Review of minibinder variants against EsxT

The target was the ESAT-6-like protein EsxT from Mycobacterium tuberculosis: MNADPVLSYNFDAIEYSVRQEIHTTAARFNAALQELRSQIAPLQQLWTREAAAAYHAEQLKWHQAASALNEILIDLGNAVRHGADDVAHADRRAAGAWAR

The starting minibinder was: GEEEKEKTKKDLFELIMKTPGKIAKGPLKIVAPAAEAITVMKKLKATPDGKLAEKLHKEIIELKKLIVKLLEEPIDIIEKDIAAIKEAKKKLN

The two are predicted to dock like this:
Amino acid sequence: MNADPVLSYNFDAIEYSVRQEIHTTAARFNAALQELRSQIAPLQQLWTREAAAAYHAEQLKWHQAASALNEILIDLGNAVRHGADDVAHADRRAAGAWAR
Amino acid sequence: GEEEKEKTKKDLFELIMKTPGKIAKGPLKIVAPAAEAITVMKKLKATPDGKLAEKLHKEIIELKKLIVKLLEEPIDIIEKDIAAIKEAKKKLN
Repeated sequence: MNADPVLSYNFDAIEYSVRQEIHTTAARFNAALQELRSQIAPLQQLWTREAAAAYHAEQLKWHQAASALNEILIDLGNAVRHGADDVAHADRRAAGAWAR
Repeated sequence: GEEEKEKTKKDLFELIMKTPGKIAKGPLKIVAPAAEAITVMKKLKATPDGKLAEKLHKEIIELKKLIVKLLEEPIDIIEKDIAAIKEAKKKLN
């Protein structure tokens, strides 16, 4: 009977699934947001000075929200990878203690 | 005519000004679940426990599903806005 693989077996699957799908989807979100900004940029020529100022205030909100989200997703991805590594390391340490 | 172009400019400006609120809605919901997952990971690192590891596994899978869903919603909104902007640009030419 193989050793109970719950910790080591499942965490490889978690790391792959979380990192691949979340990071891919976040990249799609960031790319879509950047394309939206590029489509809006030339339209500013059609606006009054007051309207342009209002848009720049909203654009700052977009930047701040997108930056905050991106940092949170990076932190989560790093935590998932680090946690998977830590559990795999602890699992091997326990197995080594057993073998002694 | 000029009247139709002016309405198009007004409609486009209103769309653009409302977009931040629409696209921020889902991603803001990610913050609390992500923080909780990081907290559970820290507990597992400090005290390895098979039951906690299994609970974490299930929670991370459900969190991933939630995060992907919450990001897909604003992506759809952004893509629809881009299409509307491109269509409006044709009318202004």

All structures and outcomes here are predictions from a structural model, plausible but not verified by measurement.

Trial 1 changed D to Y at position 49 and G to W at position 50, which was predicted to weaken binding greatly relative to the parent, the best design so far. In this binder loop, D49 had only grazed target L7, and G50 had no steady partner. The variant could not be placed reliably on the target, so the cause was unclear.

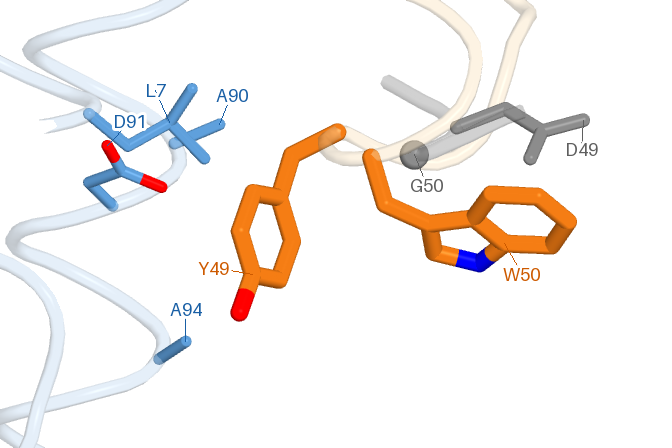
The edits to Y49 and W50 with target L7, A90, D91 and A94, showing old side chains in gray, new ones in orange and target residues in blue. Throughout, dashed lines are the polar contacts of just the one model drawn; some don't hold up in repeat predictions, and the text doesn't count them.

Trial 2 combined I to V at position 38, G to F at position 50 and I to W at position 75. Under these edits, modelled binding was far worse. Binder I38 in the first helix had rested on target L76, and binder I75 in the second on target R28 and F29. No dependable pose emerged to show which edit did the harm.

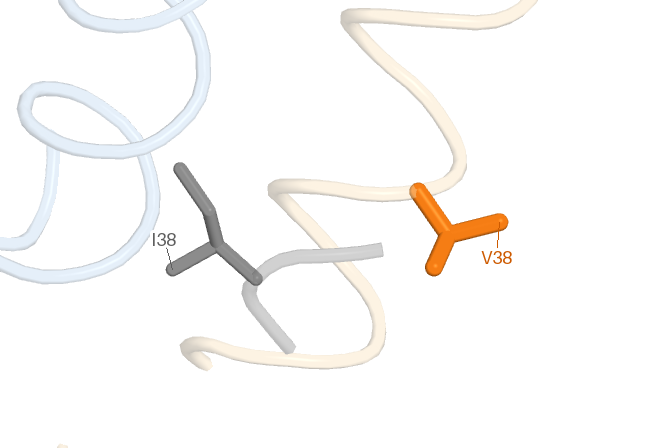
I to V at position 38, with the parent overlaid on the new pose and no target residue near enough to draw.

In trial 3, I to W at position 16 and I to S at position 85 appeared to leave predicted affinity much lower. Binder W16 kept the contacts with target I40, W47 and Y55 and added L43, which binder L12 lost, suggesting that the large ring displaced its neighbor. Binder position 85 went from brushing target L36, Q39, I40 and L43 to brushing only L36 and Q39.

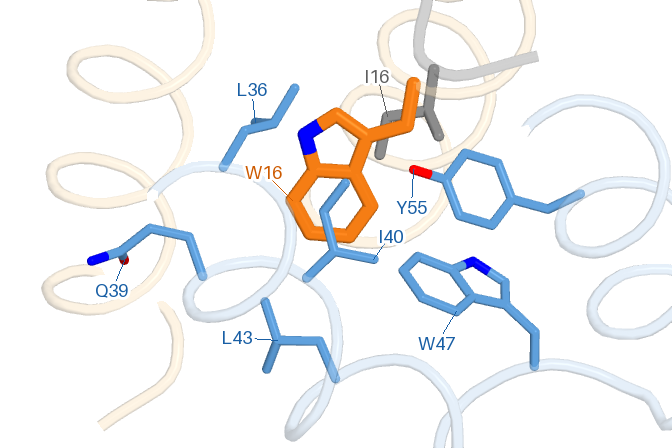
I to W at position 16, with target L36, Q39, I40, L43, W47 and Y55.

The trial 4 variant, with P to M at position 20 and H to I at position 57, was expected to bind less tightly than the parent. Binder M20 kept target E58 and W62 and added Y55 and Q59, while binder I57 kept target I14 and added N10. Although binder I78 lost target F29, the contacts mostly grew and did not explain the decline.

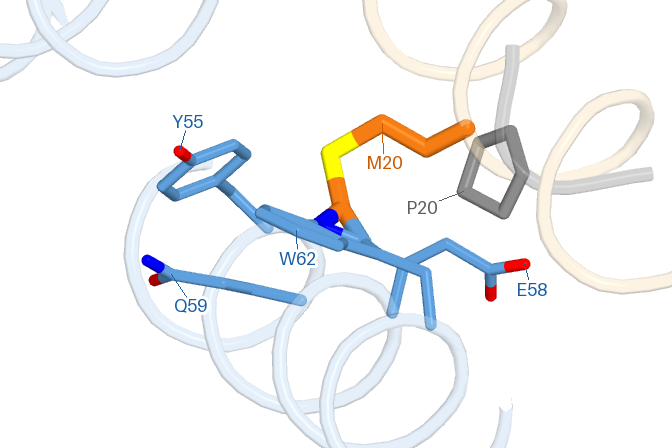
P to M at position 20, with target Y55, E58, Q59 and W62.

Trial 5 changed I to K at position 38, V to F at position 68 and L to H at position 71, which sharply weakened computed binding. Binder I38 had met target L76, binder V68 target E21, and binder L71 target T25, A26, F29 and L69. Polar side chains probably suited the largely nonpolar surroundings of positions 38 and 71 poorly, but the new pose was too uncertain to tell.

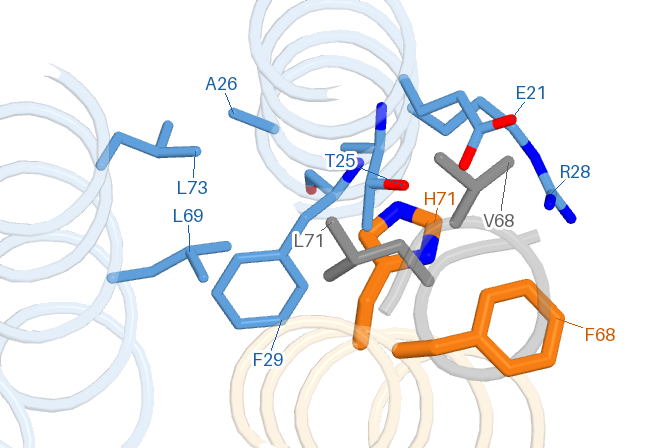
The edits to H71 and F68, with target E21, T25, A26, R28, F29, L69 and L73.

Under trial 6, M to L at position 17 and I to Y at position 82, predicted binding was far worse. Binder M17 had lain against target A54, Y55 and E58, and binder I82 against target E35 and L36. A branched leucine or bulky tyrosine may have fitted badly, though there was no trustworthy complex to inspect.

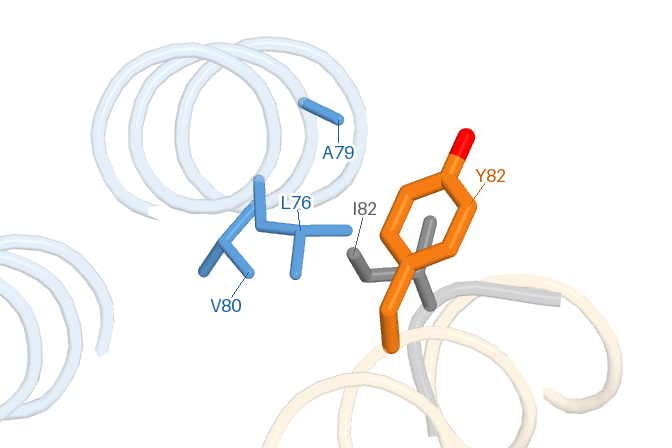
I to Y at position 82, with the parent overlaid on the new pose and target L76, A79 and V80 drawn.

In trial 7, A to T at position 24, M to V at position 41 and D to L at position 81 seemed to leave modelled affinity higher. Binder T24 reached target W62 and A65, where alanine had made no steady contact, and binder V41 kept target V80 and added A79. Binder L81 settled against target L36, which aspartate had only skimmed, plausibly because leucine offered a better match than a charge. No edit could be credited alone, and all three were carried into the new parent.

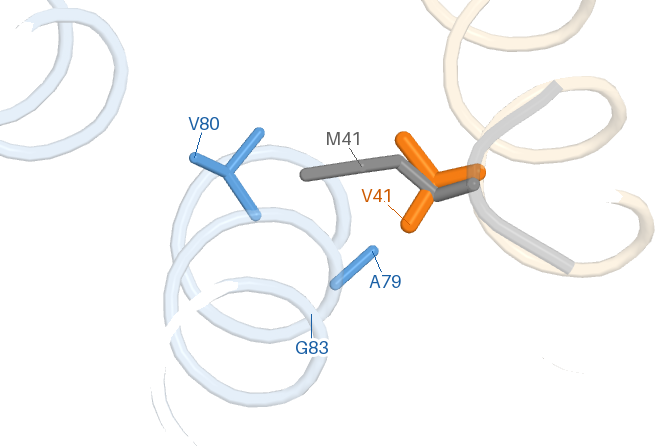
M to V at position 41, with target A79, V80 and G83.

The trial 8 variant, with F to Y at position 13 and I to E at position 85, was predicted to bind far less tightly than this parent. Binder F13 had sat against target W47 and A51, and binder I85 against target Q39 and I40. The new contacts could not be established, but a charge beside the nonpolar target I40 was a plausible liability.

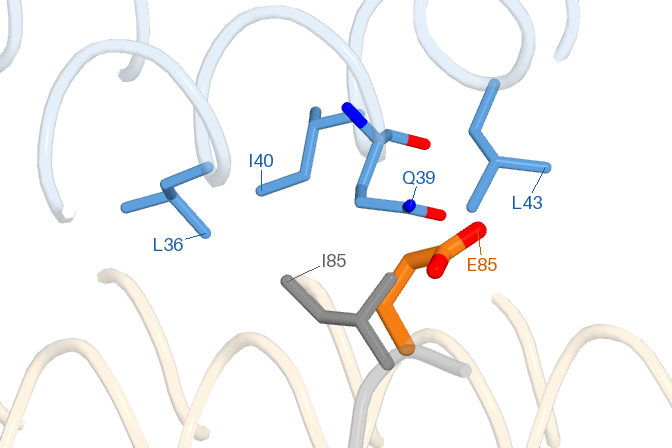
I to E at position 85, with target L36, Q39, I40 and L43.

Trial 9 paired F to Y at position 13 with P to I at position 27, which strengthened predicted binding. Binder Y13 retained target W47 and A51 and formed a hydrogen bond to the A51 backbone. Binder I27 added target A65 and A66 to F29 and L69, and removing a proline may also have steadied the first helix. Both edits entered the parent. The result pointed to binder E85 as the likelier problem in trial 8.

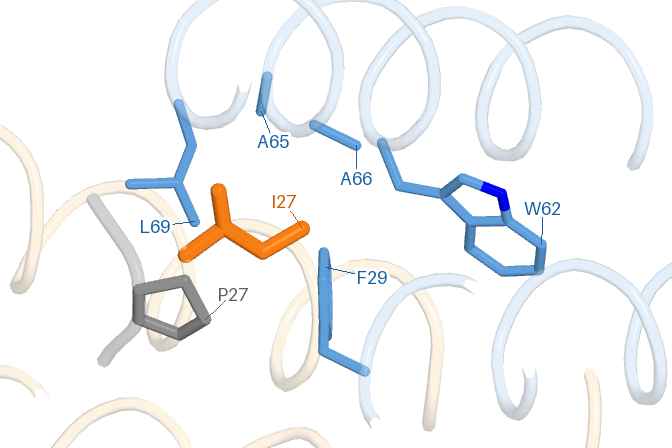
P to I at position 27, with target F29, W62, A65, A66 and L69.

With Y to F at position 13 and L to E at position 28 in trial 10, computed binding was much worse. Binder F13 still met target W47 and A51 but lacked the hydroxyl for the backbone hydrogen bond. Binder E28 gave up the leucine's contact with target A65 and found no steady replacement. Either loss could have contributed, as could the new closeness of like charges on binder D49 and target D4.

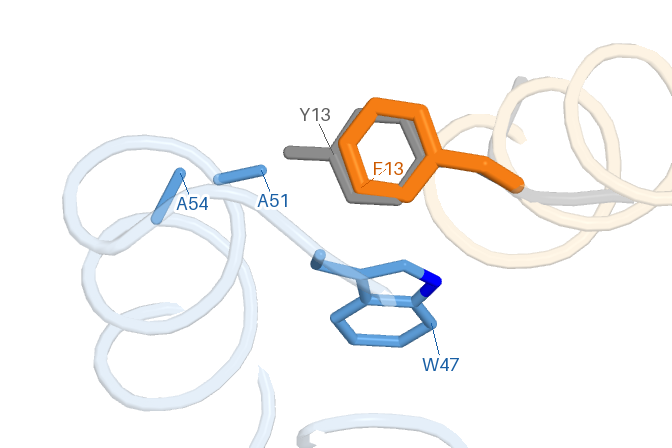
Y to F at position 13, with target W47, A51 and A54.

In trial 11, H to W at position 57, E to N at position 72 and I to Y at position 82 appeared to leave expected affinity far lower. Binder W57 added target F11 to I14, but at binder position 72 a salt bridge with target R28 became a hydrogen bond. Binder Y82 left target E35 and L36 for Q39. As in trial 6, this tyrosine was suspect but not isolated.

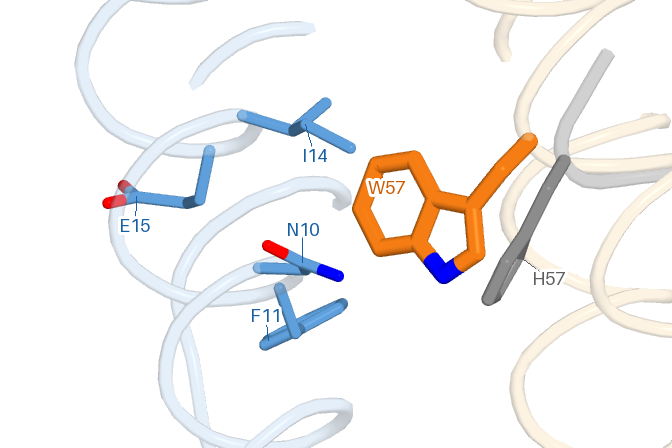
H to W at position 57, with target N10, F11, I14 and E15.

The trial 12 variant, with I to W at position 16 and L to Y at position 81, was modelled as binding less tightly than the parent. Binder W16 again gained target L43 as binder L12 lost it, and binder Y81 added target I40 to L36. Binder Y13 lost its hydrogen bond, so the added bulk may have disturbed the nearby fit.

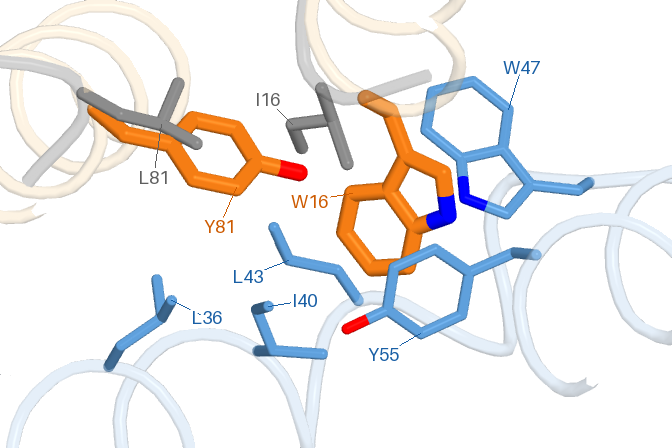
The edits to W16 and Y81, with target L36, I40, L43, W47 and Y55.

Trial 13 changed A to F at position 37 and H to G at position 57, which left predicted binding about unchanged. Binder F37 extended from target L76 to V18 and V80, whereas binder G57 nearly lost the histidine's contact with target I14. A gain and a loss may have cancelled, and the parent was retained.

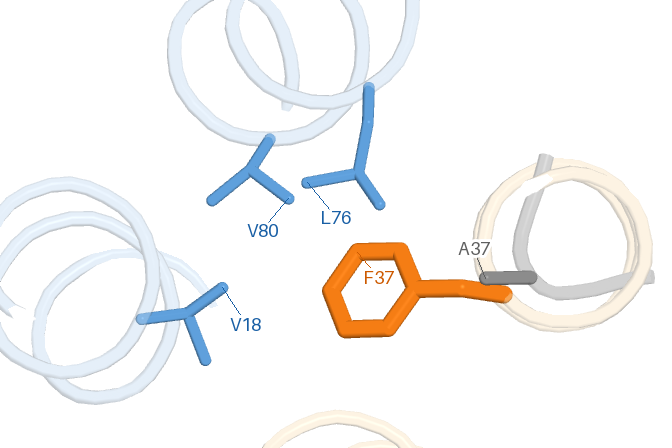
A to F at position 37, with target V18, L76 and V80.

Trial 14 repeated I to W at position 16 and I to S at position 85 on the current parent, and computed binding was far worse. Binder W16 added target L36 and W62, while binder S85 kept only a faint touch on target Q39 and I40. Binder L12 lost target L43, and binder Y13 lost both target W47 and its hydrogen bond. The steeper fall than in trial 12 suggested a cost from the small, polar serine too.

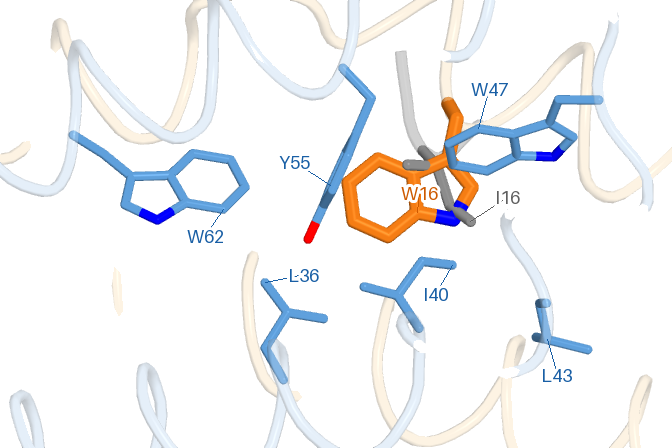
I to W at position 16, with target L36, I40, L43, W47, Y55 and W62.

In trial 15, P to S at position 20 and H to K at position 57 seemed to leave predicted affinity higher. Binder S20 kept target E58 and W62, and binder K57 kept target I14, so their own contacts did not explain the gain. Binder M17 regained target E58 and binder T24 met target K61, perhaps because the helix relaxed without its proline. Both edits were kept.

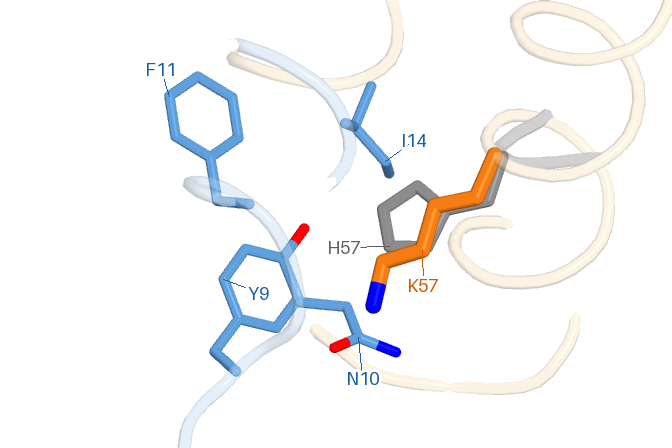
H to K at position 57, with target Y9, N10, F11 and I14.

The trial 15 variant was the best overall, predicted to bind far better than the start and with a confidently modelled interface: GEEEKEKTKKDLYELIMKTSGKITKGILKIVAPAAEAITVVKKLKATPDGKLAEKLKKEIIELKKLIVKLLEEPIDIIEKLIAAIKEAKKKLN

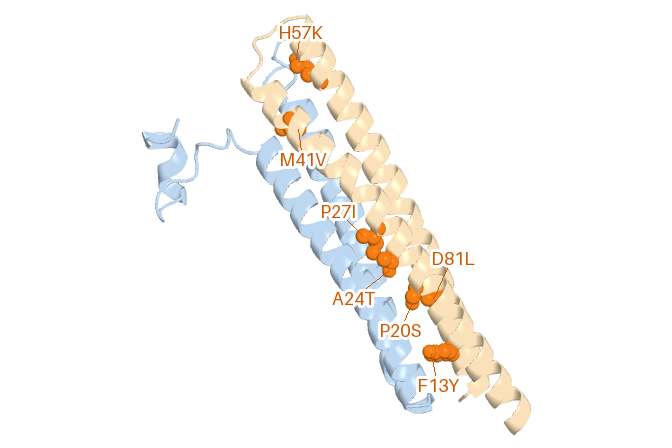
The final complex, with the target in pale blue, the binder in pale orange and side chains that differ from the start as orange spheres.

The predictions favored two helices presenting a mostly nonpolar face to EsxT. On the first, binder L12, Y13, I16 and M17 covered the region of target L43, W47 and Y55, with the tyrosine adding a hydrogen bond. Small side chains at binder positions 20 and 24 lay by target W62, and aliphatic ones at 27, 38 and 41 followed the target from A65 to V80. On the second, binder L71, I75, I78, L81, I82 and I85 supplied aliphatic packing from target T25 to I40. Binder K64 and E72 formed salt bridges with target E21 and R28, and binder K89 hydrogen-bonded to target Q39.

The predictions disfavored variants with tryptophan at binder position 16, tyrosine at 82, aromatics at loop position 50, or polar or charged replacements at 28, 38, 71 and 85. Replacing helical prolines accompanied gains with I27 and S20 but not with M20, and extra contacts from larger side chains were no guarantee of improvement. Because every trial combined edits, these preferences for single positions remained inferences.